Side-chain substitutions in a nanobody against a RelE/ParE toxin

The target is a type II toxin-antitoxin system RelE/ParE family toxin from Myxococcota.

Target sequence: MKRARIRLTVDAARQARDAAAWWIENRPAAPSLFREELAALLNLLRTAPEVGAPHAHRRIKGVRRAPLPTSRYLVYYMYDPSAGEVLVLAVWSALRGRPPRLSLK

Starting nanobody, numbered sequentially rather than by an antibody scheme: EVQLVESGGGLVQPGRSLTLSCAASGFMVFLYDMGWYRQAPGKQRELVAAIGFLKTNYADSVKGRFTISRDNAKNSIYLQMNSLRPEDTALYYCAAGFNILNPDYWGQGTQVTVSS

The two are predicted to dock like this:
């Protein structure tokens, strides 16, 4: 079974680091929960990159979105089957009132 | 499959320096707490240095001499060991997890021997 490479854009990586730091500082009873859930989803996307729901975006085609189970974050990503790559575009709290701006870089 | 592969160990004279490297595969290091442990013969394994999201921590015995660093592009961590002493002689392990005091993953180790 072929495994996809996982890459994050600069913005997605920053968002993930910020969320992880917030969880460590503000949820001392479960400080690693966000990182555990994100790591598990990214690992799943290596072998099942199409599990996320299609997500319409004005400029970027092929965006998918998957929720983390309990931390209430959404992961926006694309899957390029010819390159064997998953590109994570955003890691965004489901509790925010607006969607993230997406960038390919 | 998760792997941690250490390198850079060797025999050095007291007062010299070494740099250890740990290359990770199967996970992204930026998402994990990472660290270096060491174990001398007949002693318990001890945490030497840890690098996490918020802060870097060192054992008192190595503060000011050792520096841990992370290179996310190379998916690796490093341990710069300066002013080495005979008591630094040990097998050095790379470790990773979400709680560095109870790591999920370990490397096989690289030997550092500090001797005249």
């Amino acid at each position: 079974m072929k495994r996809a490479r996982i890459r994050l854009t600069v913005d997605a990586a920053r968002q993930a680091r910020d969320a992880a730091a917030w969880w460590i500082e503000n949820r001392p009873a479960a400080p690693s929960l966000f990182r555990e859930e994100l790591a598990a989803l990214l690992n799943l996307l290596r072998t099942a990159p199409e599990v996320g729901a299609p997500h319409a975006h004005r400029r970027i085609k092929g965006v998918r979105r998957a929720p983390l189970p309990t931390s209430r974050y959404l992961v926006y990503y694309m899957y390029d089957p010819s390159a064997g790559e998953v590109l994570v575009l955003a890691v965004w709290s489901a509790l925010r009132g607006r969607p993230p701006r997406l960038s390919l870089k | 499959e998760v792997q941690l592969v250490e390198s850079g160990g060797g025999l050095v004279q007291p007062g010299r320096s070494l740099t250890l490297s740990c290359a990770a595969s199967g996970f992204m290091v930026f998402l994990y707490d990472m660290g270096w442990y060491r174990q001398a013969p007949g002693k318990q394994r001890e945490l030497v240095a840890a690098i996490g999201f918020l802060k870097t921590n060192y054992a008192d015995s190595v503060k000011g001499r050792f520096t841990i660093s992370r290179d996310n592009a190379k998916n690796s961590i490093y341990l710069q060991m300066n002013s080495l002493r005979p008591e630094d002689t040990a097998l050095y392990y790379c470790a990773a997890g979400f709680n560095i005091l109870n790591p999920d993953y370990w490397g096989q180790g690289t030997q550092v021997t500090v001797s005249s």

Every structure and outcome here reflects a computational prediction of the interface, not a laboratory measurement.

Is D33Y a help, a hindrance or neither? A major hindrance, by prediction. Asp33, in the binder's CDR1 loop, forms a salt bridge with target Arg35. Tyrosine replaces that negative charge with a bulky neutral ring, and the variant cannot be placed reliably on the target. The starting design remains the reference, the best design so far.

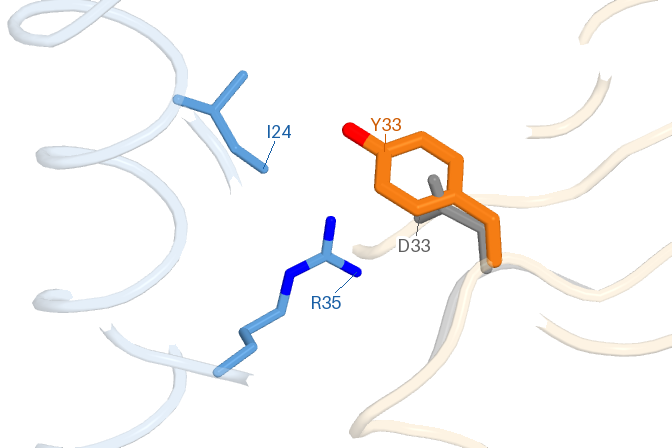
D33Y laid onto the reference pose, with the old side chain in gray, the new one in orange, and target Ile24 and Arg35 in blue. Throughout, dashed lines are the polar contacts of just the one model drawn; some don't hold up in repeat predictions, and the text doesn't count them.

Does F98K at least match the reference? No, it is predicted to fall far short. Phe98, in the binder's CDR3, rests against target Ser32, Arg35 and Glu36 and makes a backbone hydrogen bond to Arg35. Lysine yields no dependable binding mode, perhaps because it removes the ring and brings positive charge near the arginine.

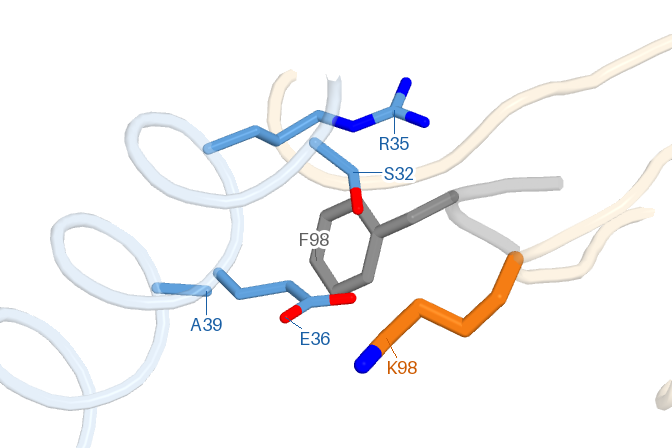
F98K beside target Ser32, Arg35, Glu36 and Ala39.

Does F98N damage the interface? Yes, predicted binding suffers badly, and the nanobody's placement becomes uncertain. Asparagine is neutral, so charge alone cannot explain the trouble here. Losing the broad phenyl surface is a likelier common cause.

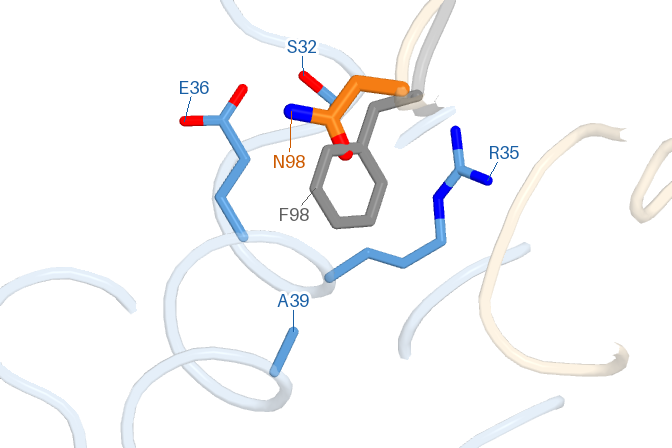
F98N laid onto the reference pose, with target Ser32, Arg35, Glu36 and Ala39.

Which way does binding move with F53L? Upward, in the prediction. Phe53, in the binder's CDR2, lies against target Arg17, Ala20, Ile24 and Arg35. Leucine still touches Ala20, Ile24 and Arg35 and makes a backbone hydrogen bond to Arg17. Meanwhile, target Ala39 trades its contact with binder Leu31 for one with Phe98. A smaller hydrophobic side chain may let the loop settle closer to the helix. F53L joins the reference.

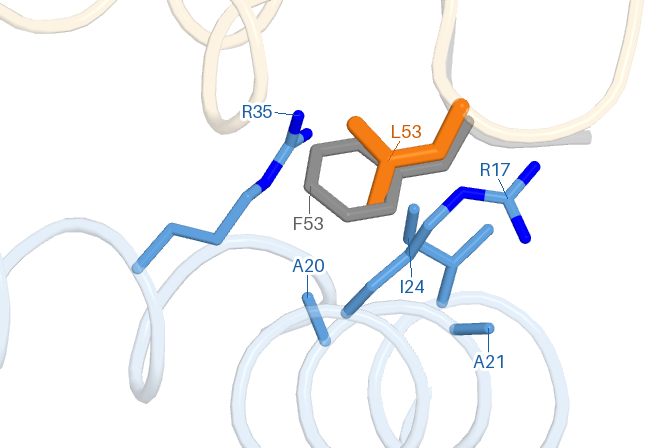
F53L among target Arg17, Ala20, Ala21, Ile24 and Arg35.

How does the F98S variant bind compared with the reference? Far more weakly, as modelled. The binder's ring now spans target Ser32, Arg35, Glu36 and Ala39. Serine is probably too small and polar to cover that stretch of helix, and no convincing complex emerges.

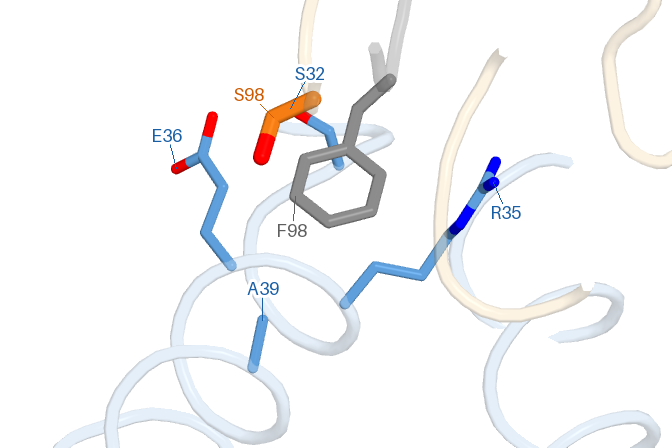
F98S with target Ser32, Arg35, Glu36 and Ala39.

Does M28Y help, hinder or do neither? It hinders predicted binding. Met28, in the binder's CDR1, touches Ile6 and Leu8 on a target strand. Tyrosine keeps those contacts and adds a hydrogen bond to the Ile6 backbone, so the contacts do not explain the decline.

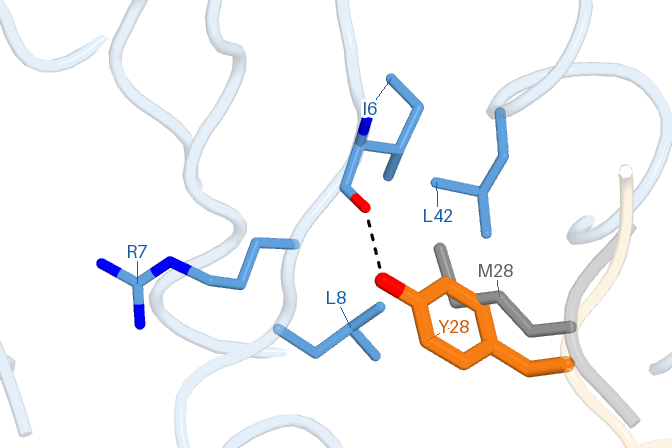
M28Y near target Ile6, Arg7, Leu8 and Leu42.

Does F27W clear the bar set by the reference? Yes, and it is predicted to surpass it. Phe27, in the binder's CDR1, only grazes target Arg46, whereas tryptophan lies along Ala39, Leu42, Asn43 and Arg46. Binder Met28 also leaves target Leu8 and gains Leu38, Ala39 and Leu42. The larger ring plausibly covers more of the helix, outweighing the packing lost elsewhere. F27W is carried forward alongside F53L.

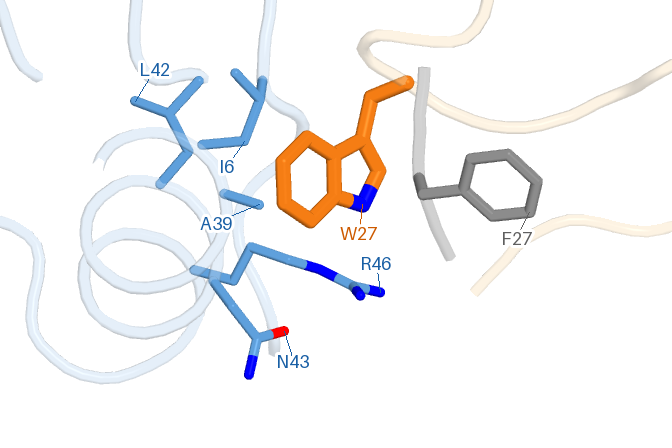
F27W with target Ile6, Ala39, Leu42, Asn43 and Arg46.

Does D33S harm the interface? Yes, computed binding suffers greatly. Serine cannot reproduce the salt bridge from binder Asp33 to target Arg35, and the variant has no well-defined placement. Since serine is small, this points to the missing charge more than to crowding.

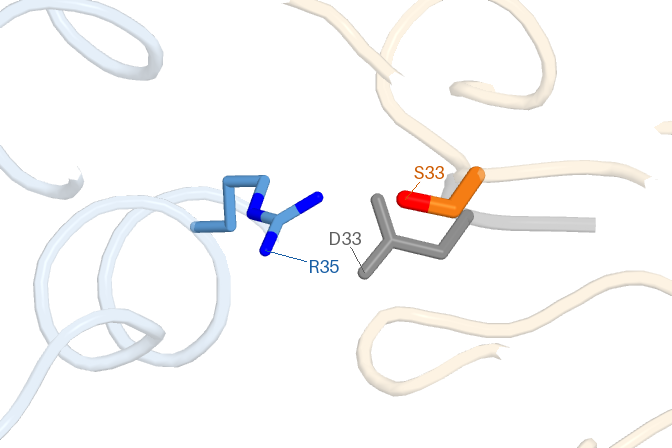
D33S beside target Arg35.

In which direction does D104S move binding? Upward, as modelled. Neither aspartate nor serine at this binder CDR3 position keeps steady contact with the target, but Glu1 in the binder's framework gains a salt bridge with target Arg3. The benefit appears indirect, and its cause is uncertain. D104S becomes part of the reference.

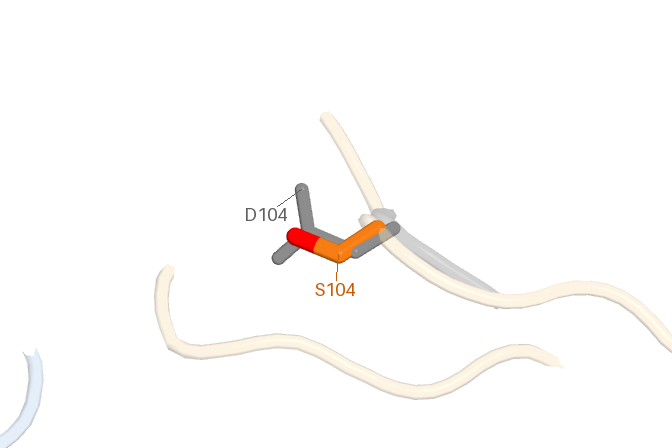
D104S, with no target residue close enough to be drawn.

How does the D33L variant compare with the reference? It is expected to bind much more weakly. Leucine resembles aspartate in its branching but offers target Arg35 no counter-charge, and no trustworthy complex is predicted. Shape apparently cannot stand in for the salt bridge.

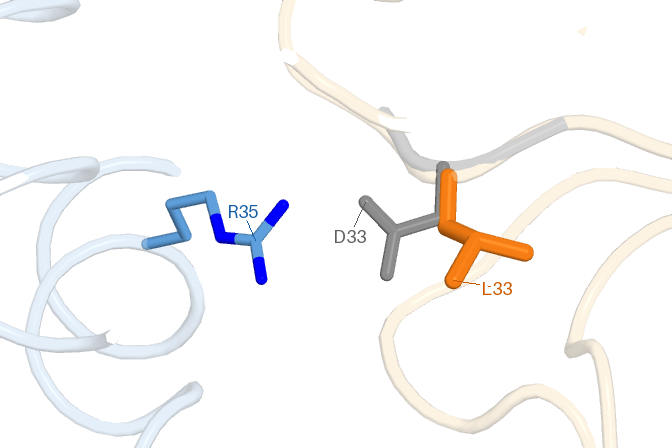
D33L laid onto the reference pose beside target Arg35.

What is the verdict on F98D: help, hindrance or neither? A large predicted hindrance. Binder Phe98 covers target Arg35, Glu36 and Ala39, while aspartate leaves the binding mode unresolved. An acid could in principle pair with Arg35, but it gives up the ring and may be repelled by Glu36.

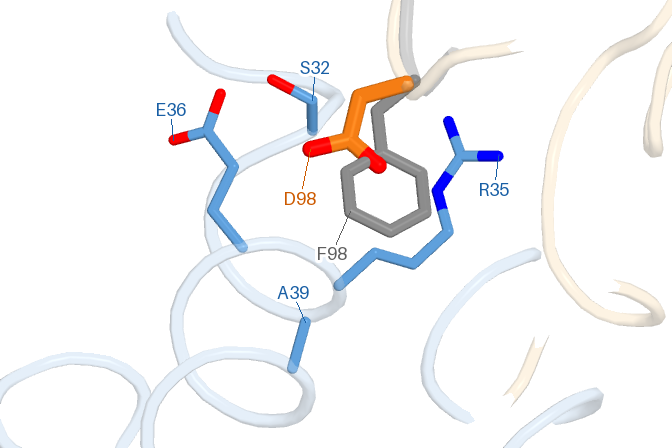
F98D laid onto the reference pose, with target Ser32, Arg35, Glu36 and Ala39.

Is L53W at least as good as the reference? No, its predicted binding is far poorer. Binder Leu53 fits against target Ala20 and Ile24, with a backbone hydrogen bond to Arg17. With tryptophan, the nanobody finds no reliable seat. Leucine has outperformed both aromatic residues here, which suggests that space is limited.

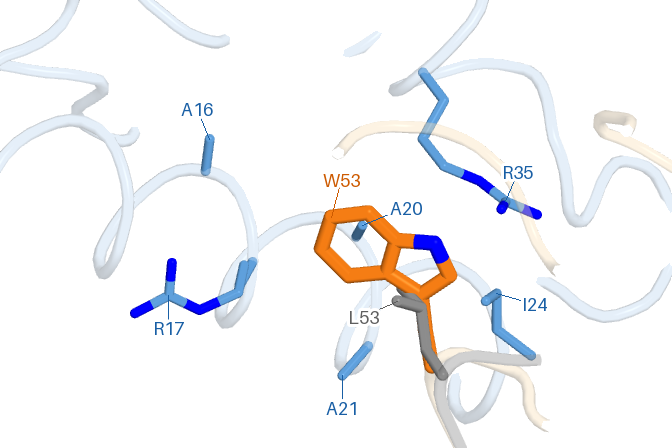
L53W among target Ala16, Arg17, Ala20, Ala21, Ile24 and Arg35.

Does F98L weaken the interface? Yes, modelled binding suffers heavily. Leucine still touches target Arg35 and Glu36, but loses Ala39 and the backbone hydrogen bond to Arg35. Binder Leu53 also loses its hydrogen bond to target Arg17. Hydrophobicity alone seems insufficient without the reach and flat face of phenylalanine.

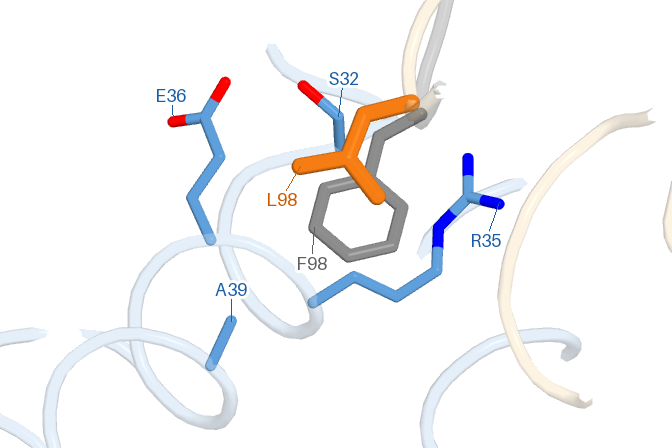
F98L beside target Ser32, Arg35, Glu36 and Ala39.

Where does binding go with L31K? Sharply downward, by prediction. Leu31, in the binder's CDR1, nestles against target Ala16 and Arg17 and makes a backbone hydrogen bond to Arg35. Lysine gives no credible arrangement, possibly because it puts positive charge in a snug site flanked by arginines.

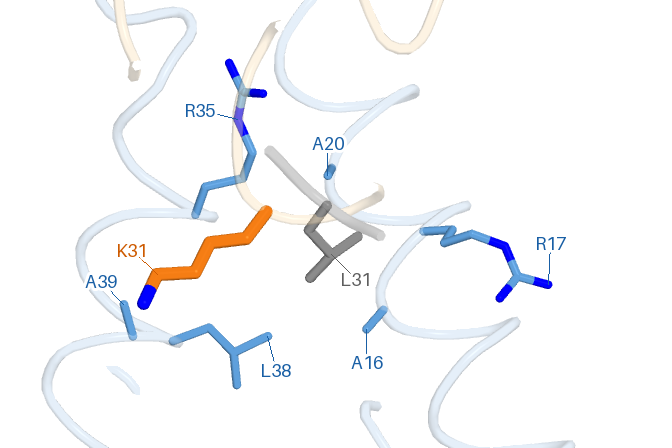
L31K among target Ala16, Arg17, Ala20, Arg35, Leu38 and Ala39.

How does the L54P variant bind relative to the reference? Much more weakly, as computed. Leu54, in the binder's CDR2, touches target Ile24 and Glu25, and so does proline. Despite some new packing nearby, binder Leu53 loses its hydrogen bond to target Arg17, and binder Trp27 loses target Ala39. Proline restricts the backbone and may distort the loop.

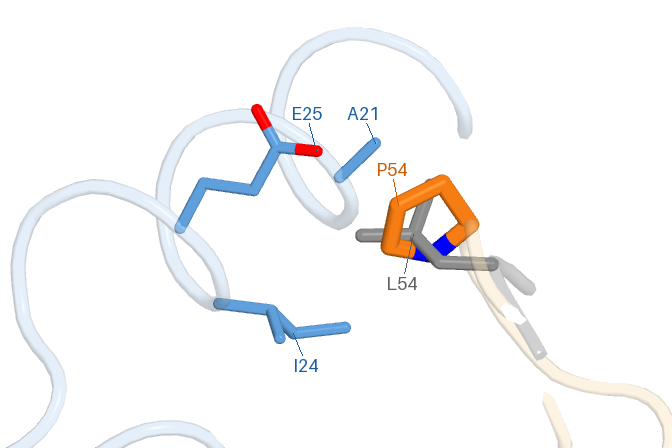
L54P with target Ala21, Ile24 and Glu25.

Is L54M helpful, harmful or neither? Neither, really: predicted binding is about the same. Methionine keeps leucine's contacts with target Ile24 and Glu25 and adds Ala21. The site seems to tolerate a flexible hydrophobic replacement, but without a clear gain the reference keeps Leu54.

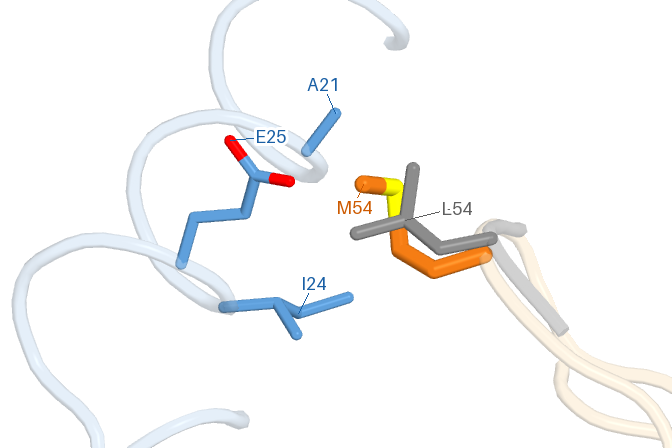
L54M with target Ala21, Ile24 and Glu25.

Does L31Y measure up to the reference? No, it falls far below it in the prediction. Where leucine fits against target Ala16 and Arg17, tyrosine leaves the complex poorly defined. Its ring may be too large, and together with the lysine result this suggests a need for something compact and nonpolar.

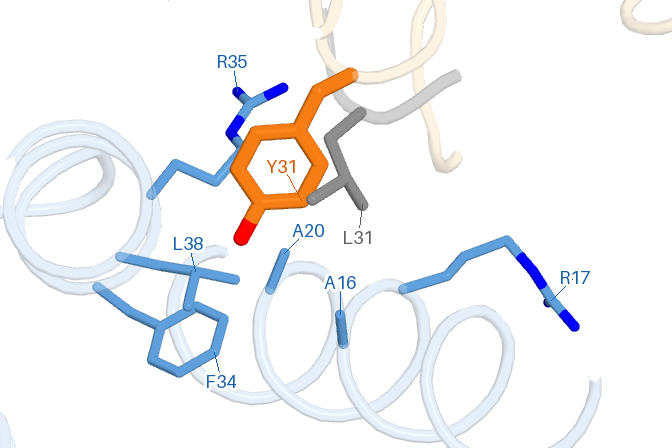
L31Y among target Ala16, Arg17, Ala20, Phe34, Arg35 and Leu38.

Does F98Q hurt the interface? Yes, predicted binding drops steeply. Glutamine still touches target Arg35 but loses the backbone hydrogen bond to it, along with Glu36 and Ala39. Binder Phe30 and Leu31 gain some packing, while the salt bridges of binder Glu1 and Asp33 disappear. The phenyl ring may therefore help position the wider interface.

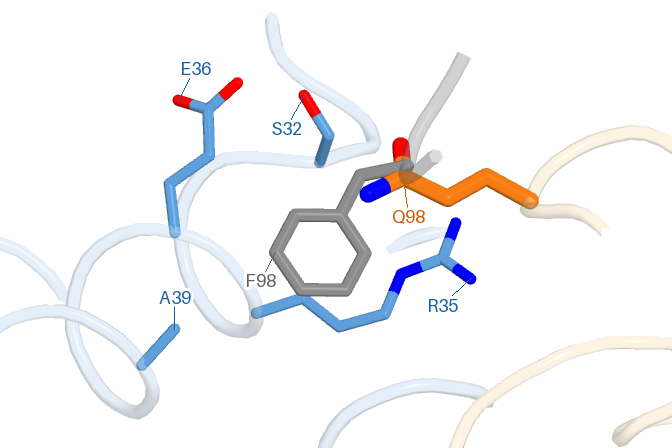
F98Q beside target Ser32, Arg35, Glu36 and Ala39.

The best design overall combines F27W, F53L and D104S. Its interface is modelled with confidence, and it is predicted to bind far better than the start.

Final sequence: EVQLVESGGGLVQPGRSLTLSCAASGWMVFLYDMGWYRQAPGKQRELVAAIGLLKTNYADSVKGRFTISRDNAKNSIYLQMNSLRPEDTALYYCAAGFNILNPSYWGQGTQVTVSS

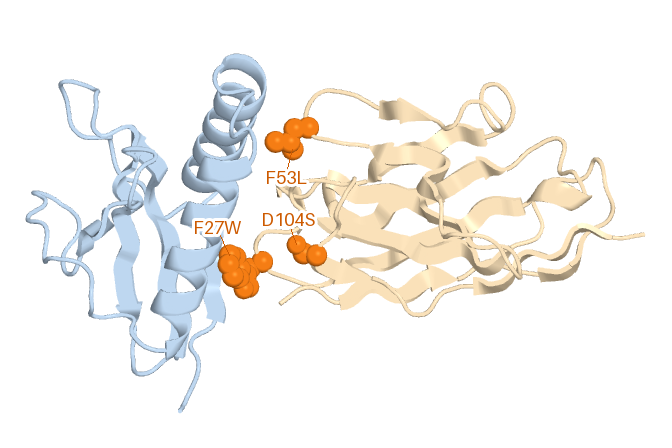
The final complex, with the target in pale blue, the binder in pale orange, and the F27W, F53L and D104S side chains as orange spheres.

The predictions favor a binder built around target Arg35, with a negative charge at binder position 33 to pair with it and phenylalanine at 98 to cover its helix. They favor compact leucines at binder positions 31 and 53, a broad tryptophan at 27 against target Ala39 and Leu42, methionine over tyrosine at 28, and leucine or methionine at 54 beside target Ile24 and Glu25. Serine is preferred to aspartate at binder position 104, apparently indirectly, and binder Glu1 adds salt bridges to target Arg3 and Arg46. In the binder, the predictions argue against removing the acid at 33, replacing the ring at 98 with an aliphatic, polar or charged side chain, putting large rings at 31 or 53, adding positive charge at 31, or placing proline at 54.